Interviewer: The target is a GTP-binding protein: MKKYIVLITGSRSITERDKIFAKLDELLDPHEIETFIEGEAVGVDLISRDWCEINYVHITPMAIPKNYHTLYGKGAGNQRNQDMLNNALSLAKQKDLEVFGIALWDGSSTGTQDMIKRMKKAGINVNITLMGKPKTKRLL

The starting design is an 83-residue minibinder: MSEEELIKELRKKLKELKKVLEEVKDKNPDVAEEVQKVINMVELVIEAFEDGSGTLNVKREALKYAYDRATEFLEDYAEAKRQ

Predicted complex (target, then binder):
């Protein structure tokens, strides 16, 4: 069986561990994963890291580098997202593997929306699952 | 309800959301920001279902989620206007 690379993105507000695990179990076979690239953010990233550890899946952690806030300001997370995508594409080319994208999105977070757009532009197949519920601001 | 019917209903909600955006964009920037987020999500979900290349993949559950979120926003907005 040829392996694949997983590239995950997801909202910091999604903390339902059982729902995240159930979705990853549905989408993925741990034995087929070359590596799981995640961004080390609270929520989806760190819970997905727990899933990888339980299932003996190799992890490529890609936290925002410490100097990115100085270099890019509010764009630090977006630059890290591009780095994750570039790394996934480079590994895929090197090893002749496919990249499979997973987005667990609360429908509101701009970082997850940004990463979905980047993955689509790159031609990566992305499963998008909507879950959680962001806090509603008062209207009027 | 079939997926085609749900997409049709979701497009109706999208029109209502865009009308709300026009009503509030010059009056209440915070509400405009919130409705724009709902619009963006609904548009992305519809795009993913209609994507012929298969690059974006969503399931029927995403359509229902988007419909429920749009409906809830519109009901909250209508309630806020009555007050």
């Amino acid at each position: 069986m040829k392996k694949y690379i997983v590239l995950i993105t997801g909202s910091r507000s999604i903390t339902e561990r059982d729902k995240i695990f159930a979705k990853l179990d549905e989408l993925l076979d741990p034995h087929e994963i070359e590596t799981f690239i995640e961004g080390e953010a609270v929520g989806v990233d760190l819970i997905s890291r727990d899933w990888c550890e339980i299932n003996y899946v190799h992890i490529t952690p890609m936290a925002i580098p410490k100097n990115y806030h100085t270099l890019y300001g509010k764009g630090a997370g977006n630059q890290r997202n591009q780095d994750m995508l570039n790394n996934a594409l480079s590994l895929a080319k090197q090893k002749d593997l496919e990249v499979f994208g997973i987005a667990l999105w609360d429908g509101s977070s701009t970082g997850t929306q940004d990463m979905i757009k980047r993955m689509k532009k790159a031609g990566i197949n992305v499963n998008i699952t909507l879950m959680g519920k962001p806090k509603t601001k008062r209207l009027l | 309800m079939s997926e085609e019917e749900l997409i049709k209903e979701l497009r109706k909600k999208l029109k209502e959301l865009k009308k709300v955006l026009e009503e509030v964009k010059d009056k209440n920037p915070d509400v405009a920001e919130e409705v724009q987020k709902v619009i963006n999500m609904v548009e992305l979900v519809i795009e993913a279902f209609e994507d012929g290349s298969g690059t974006l993949n969503v399931k029927r559950e995403a359509l229902k989620y988007a419909y429920d979120r749009a409906t809830e926003f519109l009901e909250d907005y209508a309630e806020a206007k009555r007050q």

Where do they meet?

Designer: The binder's second and third helices lie against target Trp105, Leu130 and Leu139, while the loop between them pairs backbone to backbone with target Val126 and Ile128. Every structure and shift in binding here is predicted, not measured.

Interviewer: Does changing binder Glu34 to Ala, Asn57 to Asp, Val58 to Glu and Glu61 to Arg reduce affinity?

Designer: Yes, predicted affinity falls sharply, and no reliable pose emerges. In the parent, Glu34 touches target Lys137, and Asn57 and Val58 meet the target strand. Acidic side chains may suit that hydrophobic stretch poorly, but no change is isolated.

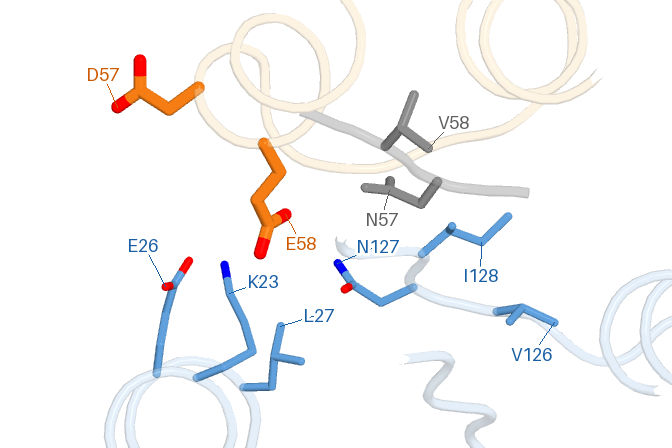
Val58 to Glu and Asn57 to Asp on the parent's pose, with old side chains gray, new ones orange, and target residues, including Glu26, Val126 and Ile128, blue. Dashes in these pictures mark polar contacts in a single prediction; some don't hold up in repeat predictions, and the text doesn't count them.

Interviewer: Does the Tyr67 to Arg variant hold on as well as before?

Designer: Yes, and it is predicted to hold better, so it becomes the parent. Neither residue makes lasting target contact. Binder Thr55 gains target Gly123 and binder Ala80 loses target Leu140, which hardly explains the improvement.

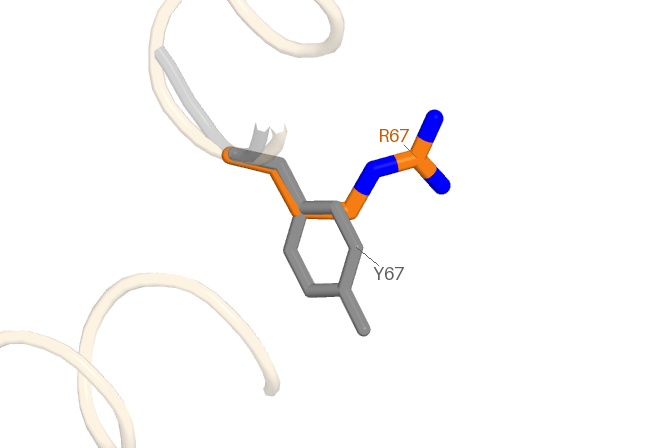
Tyr67 to Arg, with no target residue near enough to show.

Interviewer: Tell me whether Asn57 to His gains or loses affinity.

Designer: Neither; predicted affinity is about level. Histidine adds packing against target Val126 and keeps the same backbone hydrogen bonds. Asn57 stays.

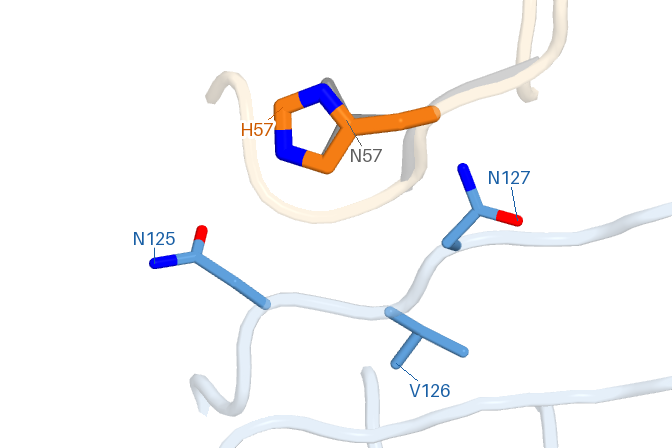
Asn57 to His beside target Asn125, Val126 and Asn127.

Interviewer: Does Ala62 to Ser reduce affinity?

Designer: No, computed affinity increases, and this becomes the parent. Serine keeps alanine's packing against target Leu130 and adds a hydrogen bond to its backbone, probably a good use of a small hydroxyl. Binder Val45 also gains that leucine, while binder Val58 loses target Ile128.

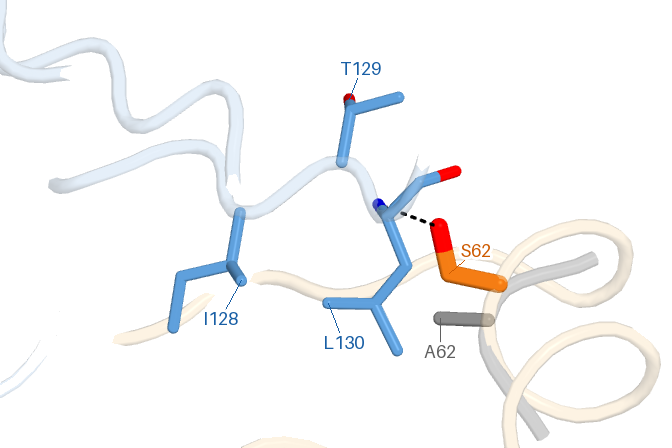
Ala62 to Ser beside target Ile128, Thr129 and Leu130.

Interviewer: On this parent, does the Asn57 to His variant hold on as well?

Designer: Yes, about as well in the prediction. The backbone bonds to target Val126 and Ile128 persist with nothing added, so the parent stands.

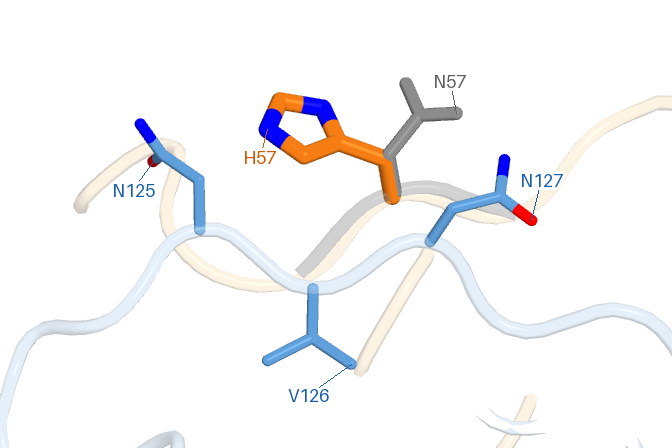
Asn57 to His near target Asn125, Val126 and Asn127.

Interviewer: Is affinity gained or lost with Ala48 to Ser, Arg69 to Asn, Tyr77 to Phe and Ala80 to Gly?

Designer: Predicted affinity drops. Arg69 hydrogen-bonds to target Asp106 and Ser108, whereas the shorter asparagine only grazes target Pro134. Gly80 gives up most of alanine's packing against target Leu139 and Leu140. Either loss could contribute, and the changes are dropped.

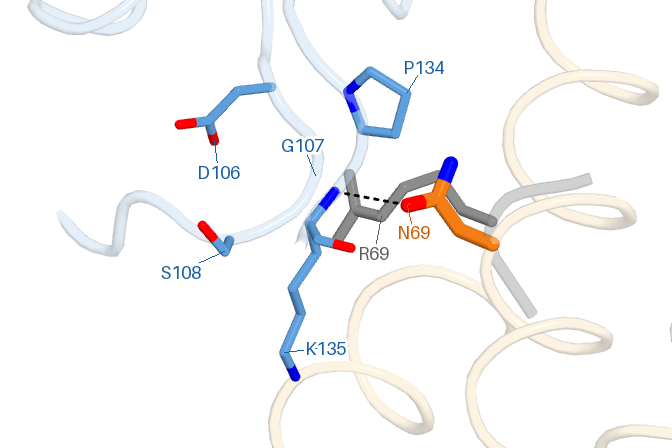
Arg69 to Asn near target Asp106, Ser108 and Pro134.

Interviewer: Does Met41 to Val reduce affinity?

Designer: Yes, modelled affinity falls steeply. Both residues touch target Trp105, Gly107 and Leu130, though binder Ala80 loses target Leu139. The contacts explain little; perhaps short, branched valine fills the space less well.

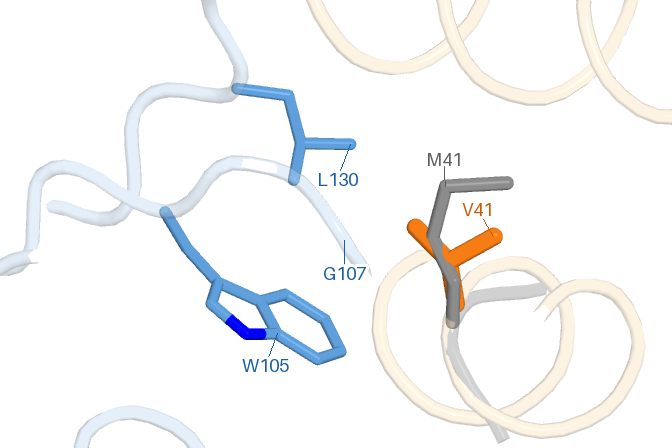
Met41 to Val against target Trp105, Gly107 and Leu130.

Interviewer: Does the Glu34 to Gln variant keep its hold?

Designer: Yes, its predicted hold is much the same. Glutamine rests against target Lys137, which glutamate only brushes, but without evident benefit. Glu34 stays.

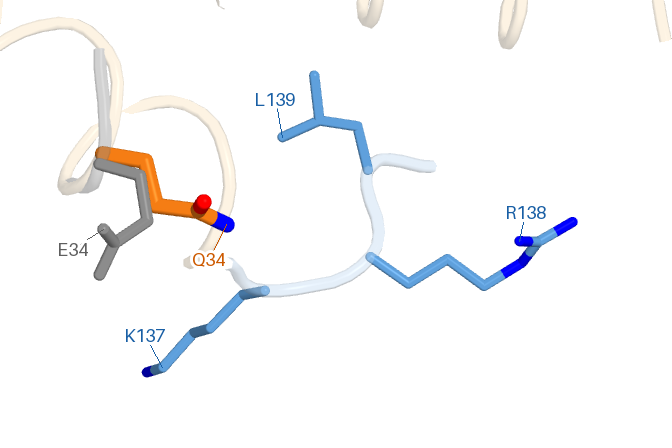
Glu34 to Gln near target Lys137, Arg138 and Leu139.

Interviewer: Tell me whether Leu44 to Ile, Ser53 to Glu, Asn57 to His and Arg69 to Tyr together gain or lose affinity.

Designer: They gain predicted affinity, and all are carried forward. Ile44 keeps target Trp105 while trading target Ile116 and Ile128 for Gln113. His57 adds a hydrogen bond to target Asn125. Tyr69 gives up arginine's hydrogen bonds and lies against target Gly107 and Pro134, surfaces that may suit a ring. Position 53 still makes no lasting contact, while binder Thr55 gains a bond to the backbone of target Ile124. No single change can take the credit.

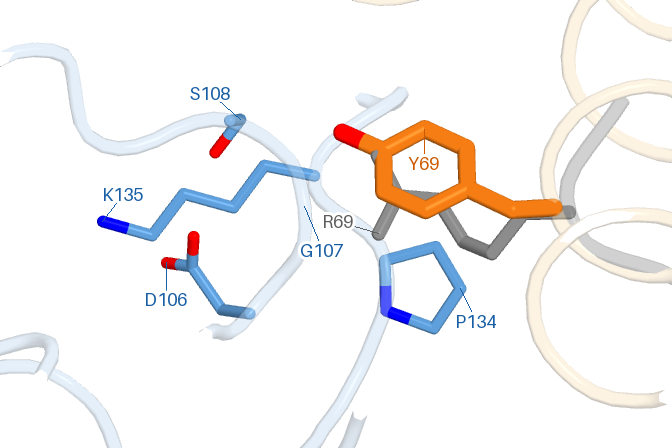
Arg69 to Tyr beside target Asp106, Gly107 and Pro134.

Interviewer: Does Tyr65 to Thr reduce affinity?

Designer: No, computed affinity seems steady. Threonine keeps only target Leu130, losing tyrosine's bonds to the target backbone at Asp106 and Met131. Binder Tyr69 may compensate by bonding to the backbone of target Met131 and Gly132. Tyr65 stays.

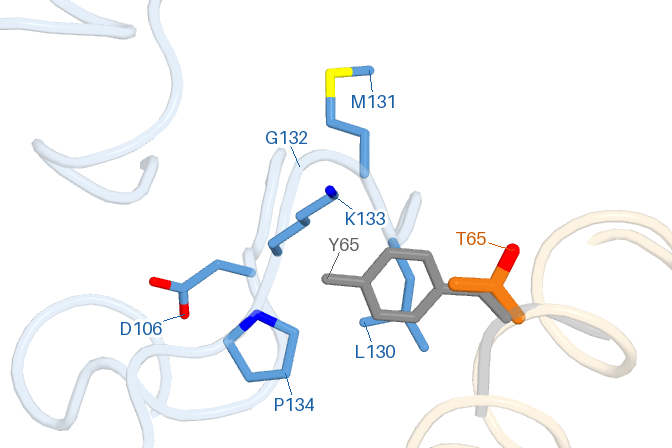
Tyr65 to Thr near target Asp106, Leu130 and Met131.

Interviewer: With Thr55 to Tyr, Ser62 to Asn, Tyr69 to Leu and Glu72 to Trp, does the binder hold as well?

Designer: No, its predicted hold is far weaker. Tyr55 touches target Leu27 instead of bonding to the backbone of target Ile124 and Val126. Leu69 only skims the surface tyrosine covers, and binder Glu47 loses its salt bridge to target Lys120. Disturbed loop pairing may outweigh the contacts Asn62 and Trp72 add.

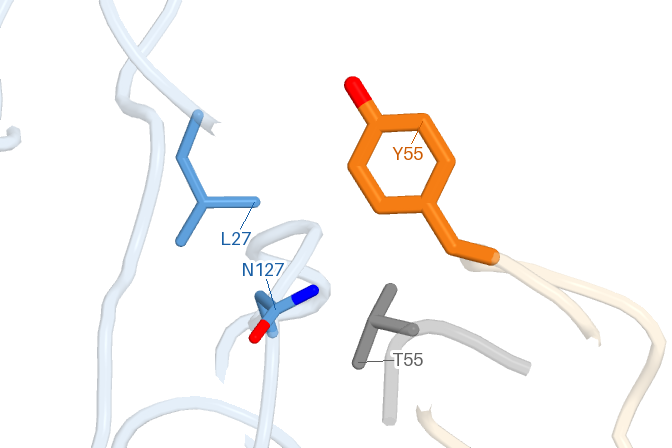
Thr55 to Tyr near target Leu27 and Asn127, with the parent laid onto the new pose.

Interviewer: Is affinity gained or lost with Ile44 to Leu, His57 to Asn, Leu63 to His and Tyr69 to Arg?

Designer: Much is lost in the prediction, with no dependable pose. Three changes restore residues that earlier parents tolerate, so suspicion falls on His63. Leu63 has no lasting target contact and may support the binder's own fold, though that is an inference.

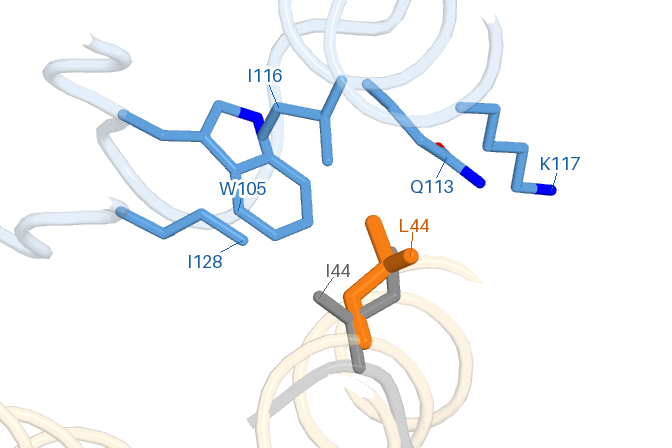
Ile44 to Leu near target Trp105, Gln113 and Ile116.

Interviewer: Do Lys59 to Tyr, Ser62 to Phe, Phe73 to Thr and Tyr77 to Leu reduce affinity?

Designer: Yes, predicted affinity decreases greatly. Lys59's salt bridge to target Glu26 goes, as do Ser62's bond to target Leu130 and most of Phe73's contact with target Leu139. Tyr59, Phe62 and Leu77 all add packing, apparently too little to compensate.

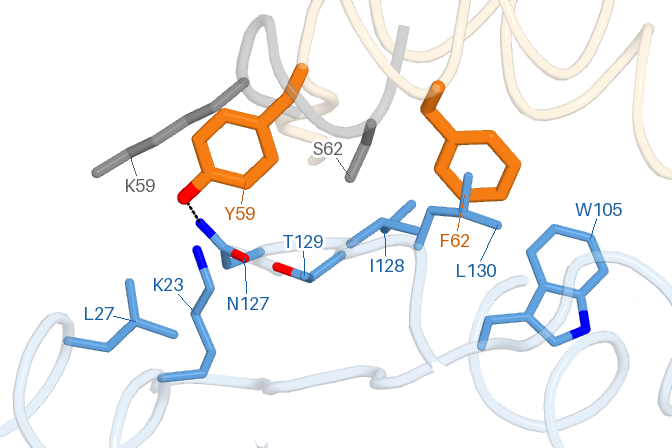
Ser62 to Phe and Lys59 to Tyr near target Trp105, Asn127 and Leu130.

Interviewer: Does the binder hold as well with Lys37 to Asn, Met41 to Gly, Glu47 to Asp and Ala66 to Asp?

Designer: No, it is expected to hold far less well, and its placement is uncertain. Glycine removes the side chain lying against target Trp105, Asp47 may fall short of target Lys120, and Asp66 would put charge near target Leu130. Any of these could hurt.

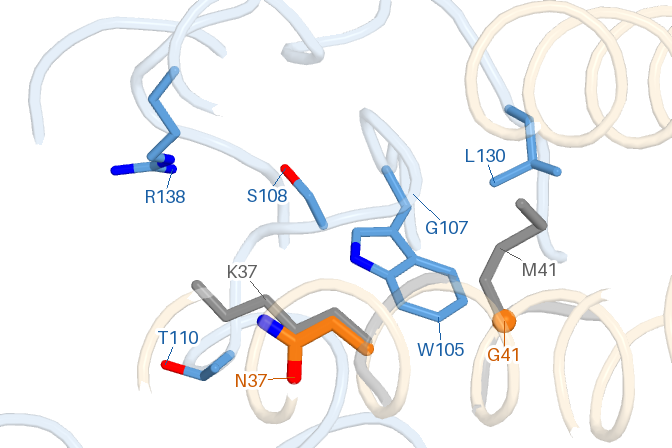
Lys37 to Asn and Met41 to Gly on the parent's pose, near target Trp105, Gly107 and Leu130.

Interviewer: Tell me whether Asn40 to Ser gains or loses affinity.

Designer: Neither; modelled affinity hardly moves. Asparagine sits against target Gln113 and serine scarcely reaches it, suggesting a minor contact. Asn40 stays.

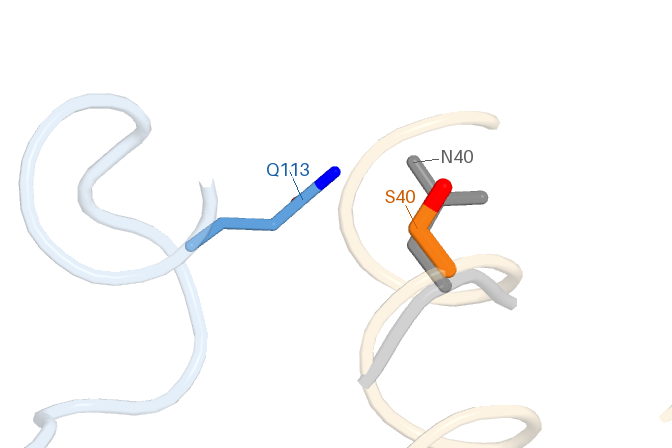
Asn40 to Ser beside target Gln113.

Interviewer: Does Leu56 to Glu reduce affinity?

Designer: Yes, predicted affinity decreases. Glutamate keeps target Lys120 and Val126 but loses Ile116 and Ile128, and binder Thr55 and His57 lose their bonds to target Ile124 and Asn125. A carboxylate probably suits this hydrophobic patch poorly.

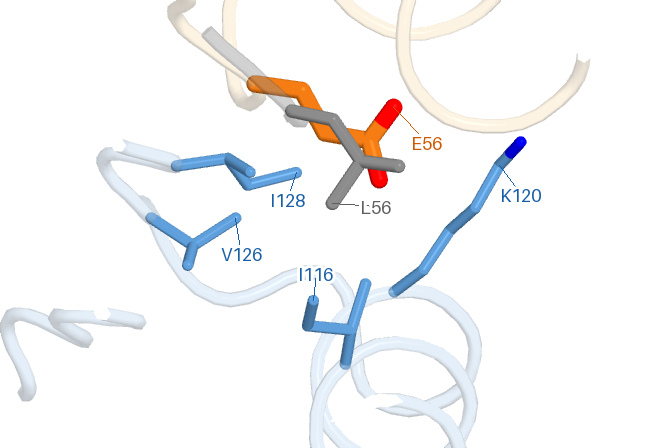
Leu56 to Glu among target Ile116, Lys120, Val126 and Ile128.

Interviewer: Does the Glu72 to Met variant hold on as well as before?

Designer: Yes, about as well by prediction. Methionine settles against target Pro134 and Thr136, which glutamate only grazes, but with no clear gain, so it is not kept.

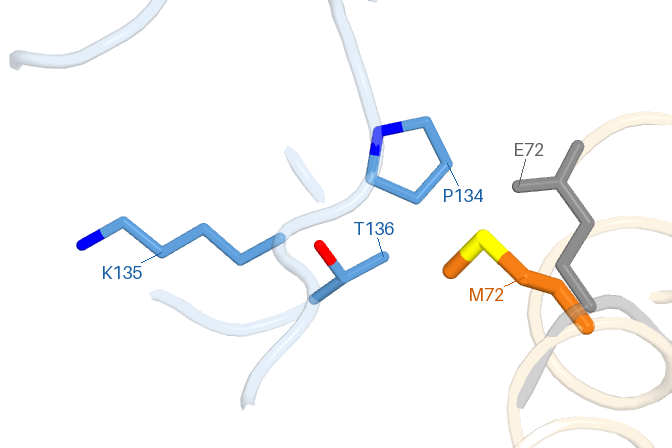
Glu72 to Met beside target Pro134, Lys135 and Thr136.

Interviewer: Which design is best overall?

Designer: The one combining Leu44 to Ile, Ser53 to Glu, Asn57 to His, Ala62 to Ser, Tyr67 to Arg and Arg69 to Tyr. It is predicted to bind far better than the start, with a confidently modelled interface: MSEEELIKELRKKLKELKKVLEEVKDKNPDVAEEVQKVINMVEIVIEAFEDGEGTLHVKRESLKYARDYATEFLEDYAEAKRQ

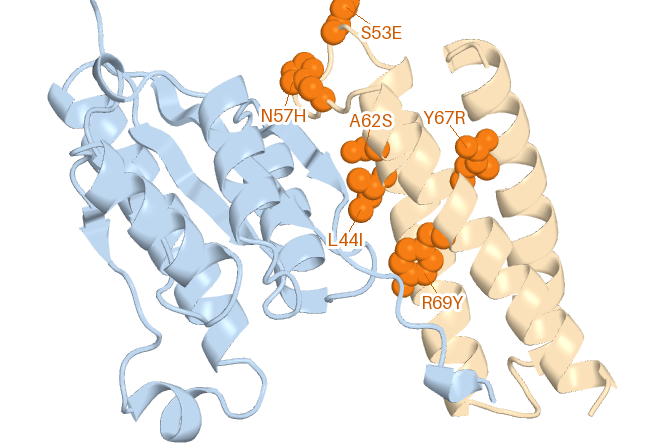
The final complex, with the target pale blue, the binder pale orange and changed side chains as orange spheres.

Interviewer: What does this target want from a binder?

Designer: The predictions favor a loop whose backbone, at binder positions 55 and 57, pairs with target Val126 and Ile128, with hydrophobic Leu56 between them. They favor long, flexible Met41 against target Trp105, and small Ser62 bonding to the backbone of target Leu130. Arg67 helps for unclear reasons, while Ile44, Glu53, His57 and Tyr69 are supported only as a group. Binder Glu47 and Lys59 form salt bridges with target Lys120 and Glu26, and binder Phe73 covers target Leu139, though none is tested alone.

Binder positions 34, 40, 65 and 72 tolerate their single changes, so extra contact is no guarantee of a gain. The predictions argue against shortening Met41 or charging position 56 and, less certainly, against acids at 57 and 58, bulky rings at 55 or 62, and histidine at 63.